# Shaping a minibinder for an ArsR family regulator

A surface that mixes aromatic and aliphatic side chains with charged groups and exposed backbone poses a chemical problem: a binder must cover the greasy parts without stranding polar groups away from water. Here that surface belongs to an ArsR family transcriptional regulator from Lactobacillaceae, and the binder is a helical protein of 78 residues. All structures and binding outcomes below are computational estimates, and none has been measured.

Target sequence, possibly a single domain: MNIKQSTDETAFKQRIFFALSEPGRYTIVRMLYHVGHEMGCNELNQHVEIDKSTMSYHLRTLREIGMITTRTQGRQKFVTLNTGKIESVFPGLLEKL

Starting binder: MKEIKKLLKKIKKLRKKIKNPKYRLMADLDFYAVYYIRKYEEGTEDYEKAYDLAIFMAKQMLKILKENEKEEKKEKKQ

Here is the predicted structure of the unmutated complex.
């Protein structure tokens, strides 16, 4: 049954619209796309002029939406943009960032 | 600037016309004001990219909303 999958695509598109409408999240997504690989959270925070608490909130939002994946290694947290997933529902979107 | 304002007006009007929240697309499109009116100087590459993105997103939303309006009307007839 693929009814849930079709609904999930529409919901994901709407969440991408929501994510990119906030300047901080737009900047984070743009940075991750142009870098093209995994980034440490501290490294990301050095390149984006956003206070740490706001950065943490935005990263949580992007993860819950499904636009990024995070992993923890020791005391470090790493962030990856889910490029393939985003491009599957919005071909050409990330290229405009 | 005129093109994005026209698209946003169409989006707002169509969302209001759709009665079932299932078909309305609950998305916030304030990003155009953030990306090109407030943040980037007109004529720069960053402004042009932000404007192009805003147009792309608005057109995609309109396309989805028109399809959703058709689906809502079909359910009402049958």
């Amino acid at each position: 049954m693929n009814i849930k999958q079709s609904t999930d695509e529409t919901a994901f598109k709407q969440r991408i619209f929501f994510a990119l409408s906030e300047p901080g999240r737009y900047t984070i997504v743009r940075m991750l796309y142009h870098v093209g690989h995994e980034m440490g959270c501290n490294e990301l925070n050095q390149h984006v002029e956003i206070d740490k608490s706001t950065m943490s909130y935005h990263l949580r939002t992007l993860r819950e939406i499904g636009m990024i994946t995070t992993r923890t290694q020791g005391r470090q947290k790493f962030v990856t943009l889910n490029t393939g997933k985003i491009e599957s529902v919005f071909p050409g979107l990330l290229e405009k960032l | 600037m005129k093109e994005i304002k026209k698209l946003l007006k169409k989006i707002k009007k169509l969302r209001k016309k759709i009665k079932n929240p299932k078909y309305r697309l609950m998305a916030d499109l304030d990003f155009y004001a953030v990306y090109y009116i407030r943040k980037y100087e007109e004529g720069t590459e960053d402004y042009e990219k932000a404007y192009d993105l805003a147009i792309f997103m608005a057109k995609q939303m309109l396309k989805i909303l028109k399809e959703n309006e058709k689906e809502e009307k079909k359910e009402k007839k049958q």

Each step mutates the incumbent, the best design so far. Residues belong to the binder unless marked as the target's.

## Step 1

What does L53→M do in helix 3?

Prediction: The mutant is expected to bind worse. L53 rests against target Y26, K96 and L97, whereas the methionine version cannot be placed reliably. Branched leucine may fit here better than a flexible chain. L53 stays.

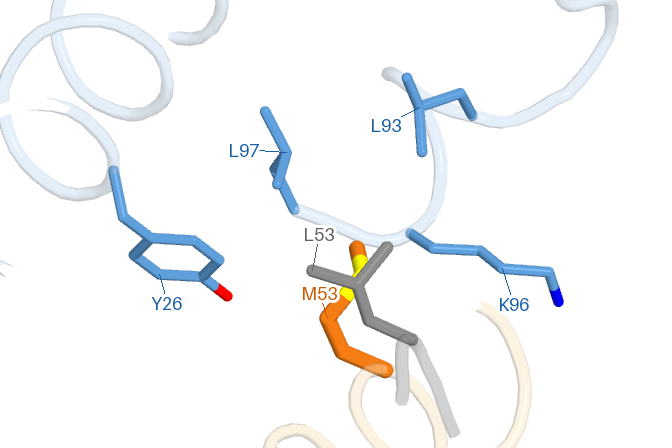
L53→M beside target Y26, L93, K96 and L97, with the old side chain gray, the new one orange and target residues blue. Dashes in these pictures mark polar contacts in a single prediction; the text goes by what most predictions agree on, which may be fewer bonds.

## Step 2

How do Y23→F, K39→M and I64→L fare together?

Prediction: They are computed to be favorable and enter the incumbent. I64 only grazes target K13, while L64 lies against target Q14 and F17. Neither F23 nor M39 makes a lasting contact, but Y32 and K49 gain hydrogen bonds to the backbone of target F17 and L97, respectively. Better coverage of target F17 may help, though no mutation is tested alone.

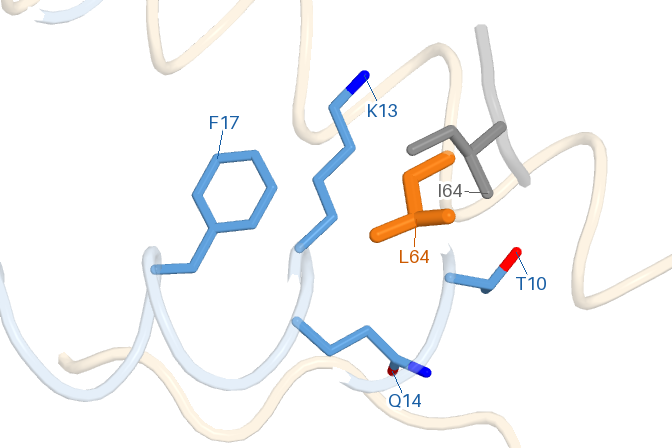
I64→L near target K13, Q14 and F17.

## Step 3

What follows from A33→I, M61→A and K74→A?

Prediction: The calculation disfavors the set, which is dropped. Positions 33 and 74 stay off the target, and A61 still touches target F17. Y32 loses its backbone hydrogen bond and Y35 leaves target P23, suggesting a shift in how helix 2 sits.

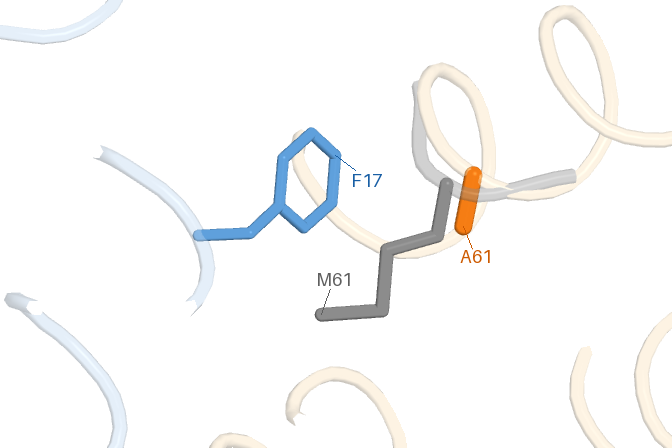
M61→A beside target F17.

## Step 4

What happens with D30→A, A33→I and Y36→Q in helix 2?

Prediction: This design is expected to be a stronger binder and becomes the incumbent. Previously unengaged positions join the interface: A30 meets target F17, and I33 covers target F17, L20 and S21. Position 36 trades contact with target Y26 for packing against target P23 and a hydrogen bond to the target L20 backbone. M26 and L29 also reach target F17.

Since I33 finds no partner in step 3, its role seems to depend on its neighbors. Removing a charge and a bulky ring may let the helix settle onto the hydrophobic patch.

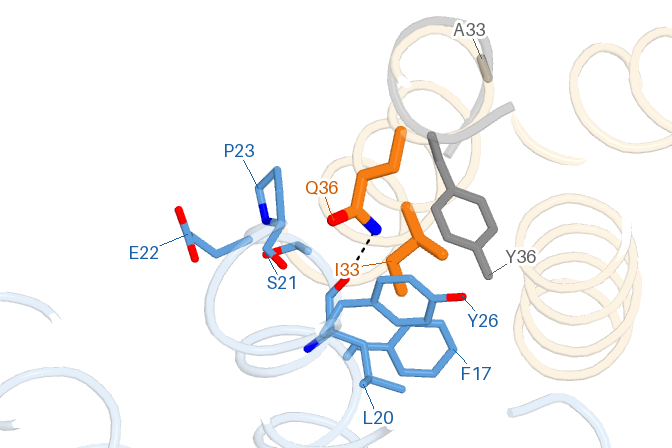
Y36→Q and A33→I with target F17, L20, S21, P23 and Y26.

## Step 5

Does D52→N change anything?

Prediction: It is predicted to impair binding greatly, so D52 stays. Aspartate only brushes target K96, and asparagine has no stable contact. Lost attraction to the lysine is plausible, but the contacts do not explain so large an effect.

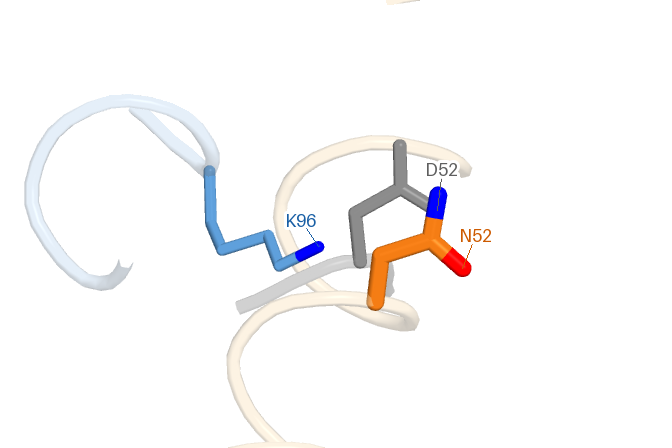
D52→N near target K96.

## Step 6

How does the binder respond to L29→Y, M57→E and M61→R?

Prediction: It is expected to bind far worse, and the incumbent stands. The original residues all touch target F17, and M57 also reaches target L20, F90 and L93. The mutant has no dependable bound arrangement. Burying charge among these nonpolar groups is a likely cost, although the mutations cannot be separated.

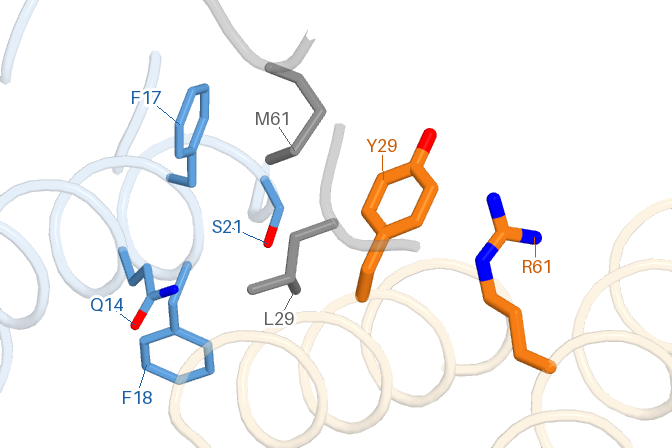
L29→Y and M61→R with target Q14, F17, F18 and S21.

## Step 7

What comes of Q36→K, E45→D and L53→M?

Prediction: The combination is strongly disfavored by the calculation and discarded. In the incumbent, Q36 bonds to the target backbone, E45 skims target R30, and L53 contacts target Y26, L93 and K96. The mutant's placement is too uncertain to compare. Step 1 makes L53→M a suspect without clearing the others.

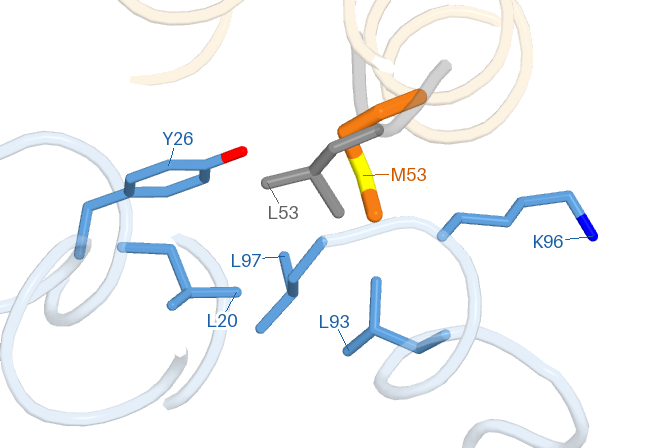
L53→M among target L20, Y26, L93, K96 and L97.

## Step 8

What is the effect of A30→W, I33→D and Q36→Y?

Prediction: The design is predicted to bind worse and is set aside. W30 still meets target F17, but D33 keeps only target S21, giving up target F17 and L20. Y36 touches target P23 without glutamine's backbone hydrogen bond. Both reduced hydrophobic coverage and the missing bond may contribute.

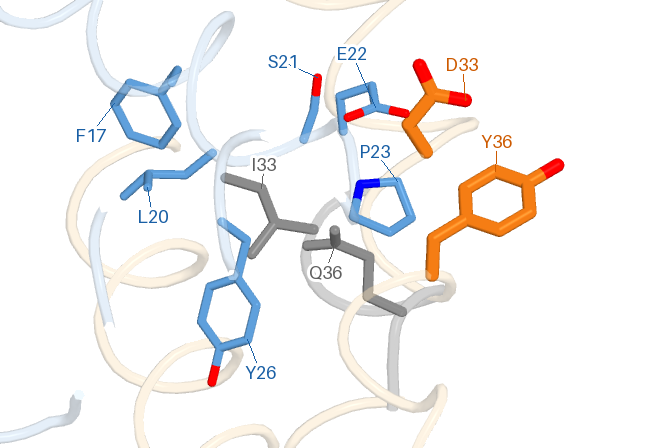
Q36→Y and I33→D with target F17, L20, S21 and P23.

## Step 9

How do K22→E, I33→Y and F56→Y compare with the incumbent?

Prediction: They are computed to be unfavorable and are not kept. Position 22 remains at the fringe of target Q14. Y33 forms hydrogen bonds to the backbone of target F17 and S21, and Y56 to that of target F90 and P91. However, Q36 loses its bond, Q36 and M39 leave target P23, and K49 approaches the like charge of target R30. New hydrogen bonds apparently need not repay a disturbed fit.

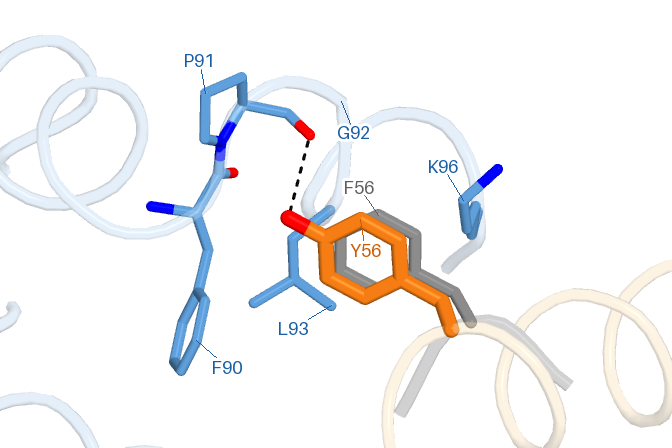
F56→Y beside target F90, P91, L93 and K96.

## Step 10

What does I33→Y do alone?

Prediction: The mutant is expected to be a much weaker binder. Isoleucine's fit against target F17, L20 and S21 gives way to a complex that cannot be modelled with confidence. Tyrosine is probably too large for this arrangement, and its accommodation in step 9 comes with other mutations and lost contacts. I33 stays.

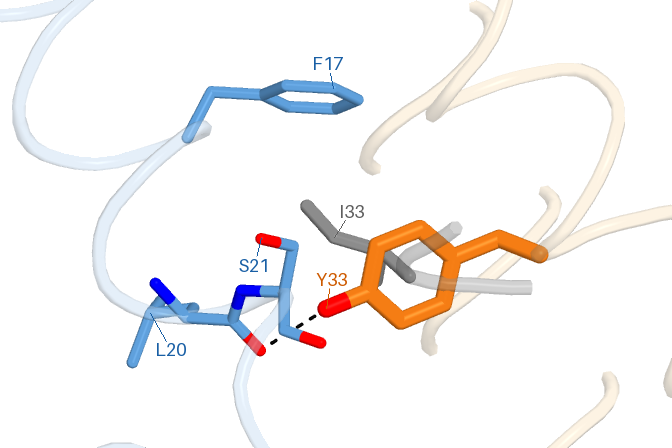
I33→Y beside target F17, L20 and S21.

## Step 11

How does L29→N fare?

Prediction: It is predicted to improve binding and joins the incumbent. Asparagine keeps leucine's contacts with target F17 and F18 and adds target S21, which Y32 now also touches. A compact polar group may suit this boundary between aromatic rings and a hydroxyl, though no new hydrogen bond appears.

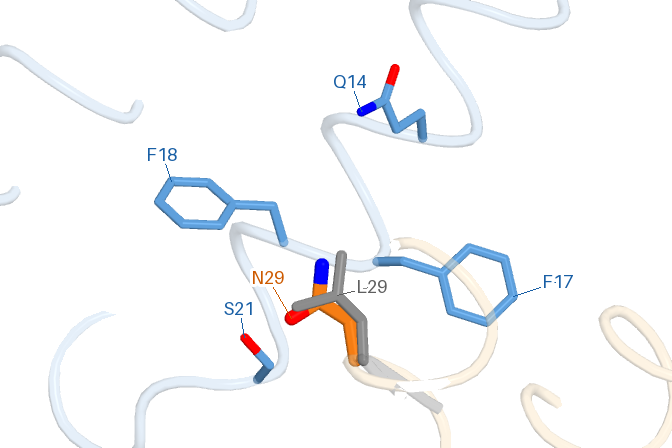
L29→N with target Q14, F17, F18 and S21.

## Step 12

What about N29→D?

Prediction: Computed binding is about the same, so N29 remains. Aspartate likewise touches target F17, F18 and S21, suggesting that size and polarity matter more here than charge.

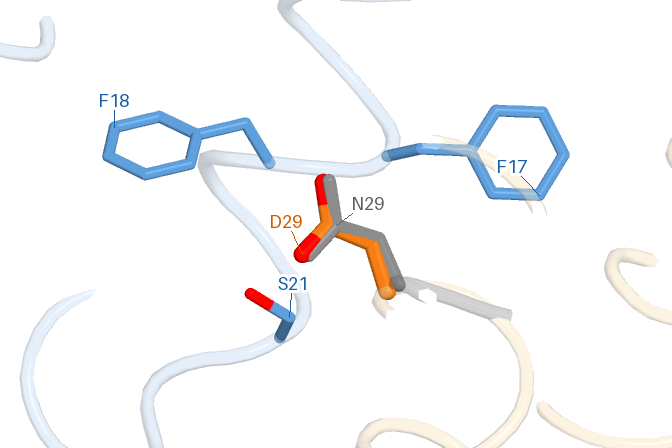
N29→D with target F17, F18 and S21.

## Step 13

What results from Y32→K, K49→I and Q60→W?

Prediction: The set is computed to be highly unfavorable and is dropped. K32 retains target S21, and W60 adds target F17 to its contact with target F90. I49 keeps target L97 but loses target R30. Meanwhile Y40 leaves target Y26, and L53 leaves target L20 and L93. Loosened packing elsewhere may outweigh the larger ring's reach.

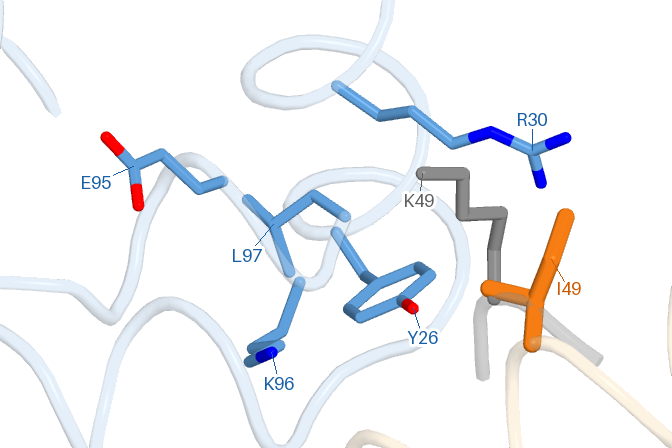
K49→I near target R30, E95 and L97.

## Step 14

How does Q36→R affect the design?

Prediction: The calculation is essentially neutral, and Q36 stays. Arginine preserves the bond to the target L20 backbone and the contact with target P23. It also reaches target Y26, while L53 loses target L20. Either flexible hydrogen bond donor seems to serve.

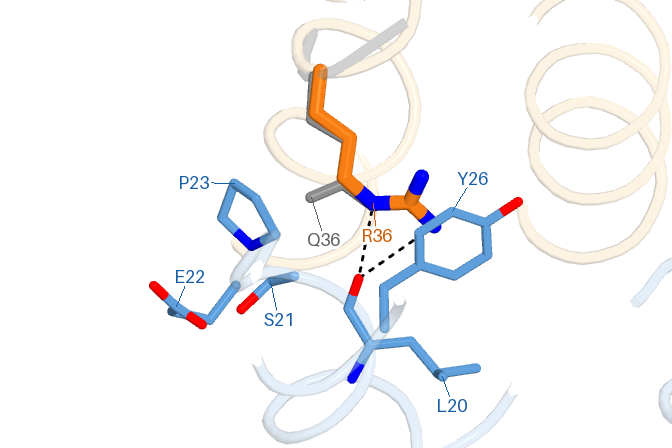
Q36→R beside target L20, P23 and Y26.

## Step 15

What happens with Y32→M?

Prediction: The calculation favors it, and M32 is carried forward. Both side chains lie against target S21, so the contacts do not explain the gain. Methionine may simply adapt to this surface more easily than a rigid ring.

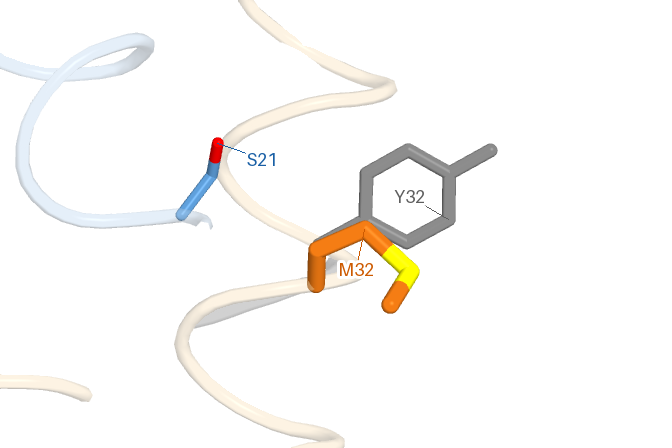
Y32→M beside target S21.

## Step 16

Does Y40→F, in a loop, make a difference?

Prediction: Binding is expected to be about unchanged, and Y40 is retained. Either ring rests on target Y26, so the binder's hydroxyl appears dispensable.

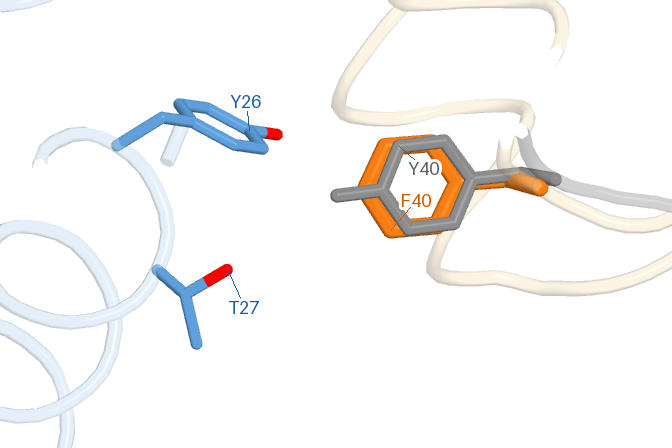
Y40→F near target Y26 and T27.

## Step 17

What do D46→E, Q60→F and L64→Y do in helix 3?

Prediction: Together they are predicted to impair binding severely, and the incumbent holds. F60 adds target K13 and F17 while keeping target F90, and position 64 moves from target K13 to a hydrogen bond with target T10. But E46 lacks aspartate's salt bridge to target R30, and L53 loses target L93. Those losses may dominate: conserving a charge does not guarantee conserving its geometry.

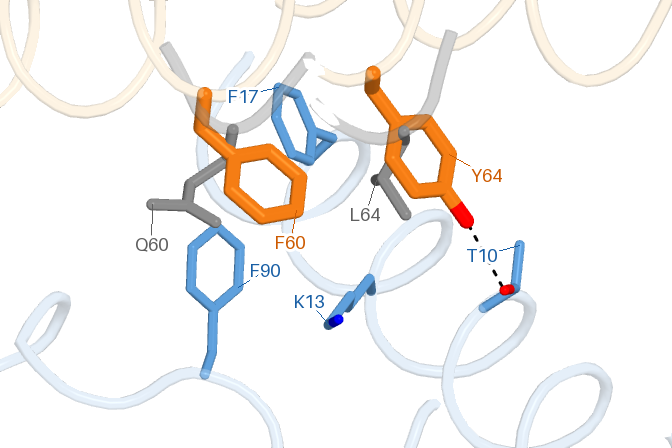
Q60→F and L64→Y with target T10, K13, F17 and F90.

## Step 18

How do Y40→F, K49→T and M61→A fare?

Prediction: The design is predicted to bind about as well as the incumbent, which stays. F40 and A61 keep their contacts with target Y26 and F17, respectively. T49 still touches target R30 and L97 but lacks lysine's hydrogen bond to the target E95 backbone. F23 gains target T10 as L53 loses target L93. These changes may be minor or may offset one another.

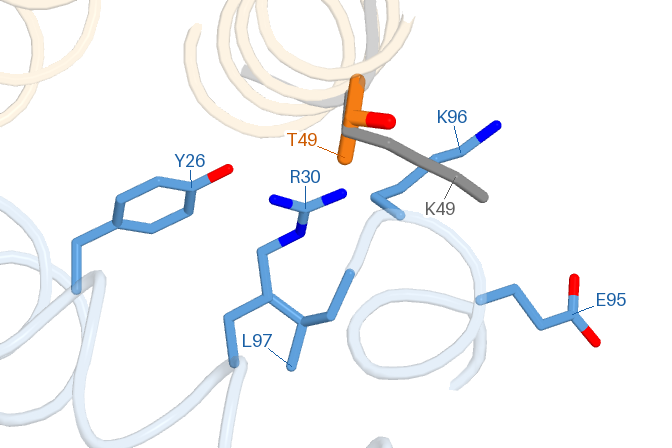
K49→T near target R30, E95 and L97.

## Step 19

What follows from I33→P, M39→R and E45→Y?

Prediction: The mutant is expected to bind far worse and is discarded. None of the new residues holds a contact, whereas I33 covers target F17, L20 and S21, M39 meets target P23, and E45 grazes target R30. M26 and N29 also lose target F17. Proline lacks the backbone NH that a helix uses, so it may distort helix 2.

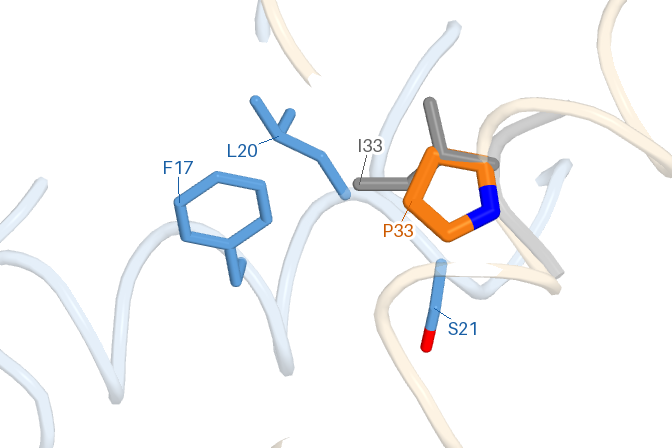
I33→P beside target F17, L20 and S21.

## The resulting design

The best design is the incumbent from step 15, predicted to bind far better than the start, with a confidently modelled interface. It carries Y23→F, L29→N, D30→A, Y32→M, A33→I, Y36→Q, K39→M and I64→L.

Final sequence: MKEIKKLLKKIKKLRKKIKNPKFRLMADNAFMIVYQIRMYEEGTEDYEKAYDLAIFMAKQMLKLLKENEKEEKKEKKQ

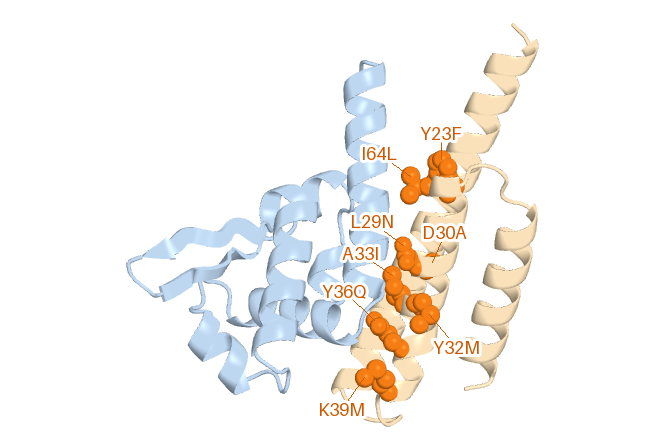
The final complex, with the target pale blue, the binder pale orange and side chains that differ from the start as orange spheres.

## What this target wants

The predictions favor a closely fitted nonpolar center. From helix 2, M26, A30 and I33 cover target F17, with I33 extending to target L20 and S21. From helix 3, L53, F56 and M57 cover the patch around target L20, Y26, F90 and L93. Single mutations support isoleucine over tyrosine at 33 and leucine over methionine at 53.

Around that center, the calculations favor a compact polar residue at 29 (N or D), methionine at 32, and a donor at 36 (Q or R) for the target L20 backbone. Either Y or F serves at 40. They support keeping D52 near target K96 and, less directly, D46 paired with target R30.

Disfavored designs put charge at 33 or 57, proline at 33, or large rings at 60, though these all occur alongside other mutations. Above all, the predictions discourage adding hydrogen bonds or aromatic contacts at the expense of existing packing.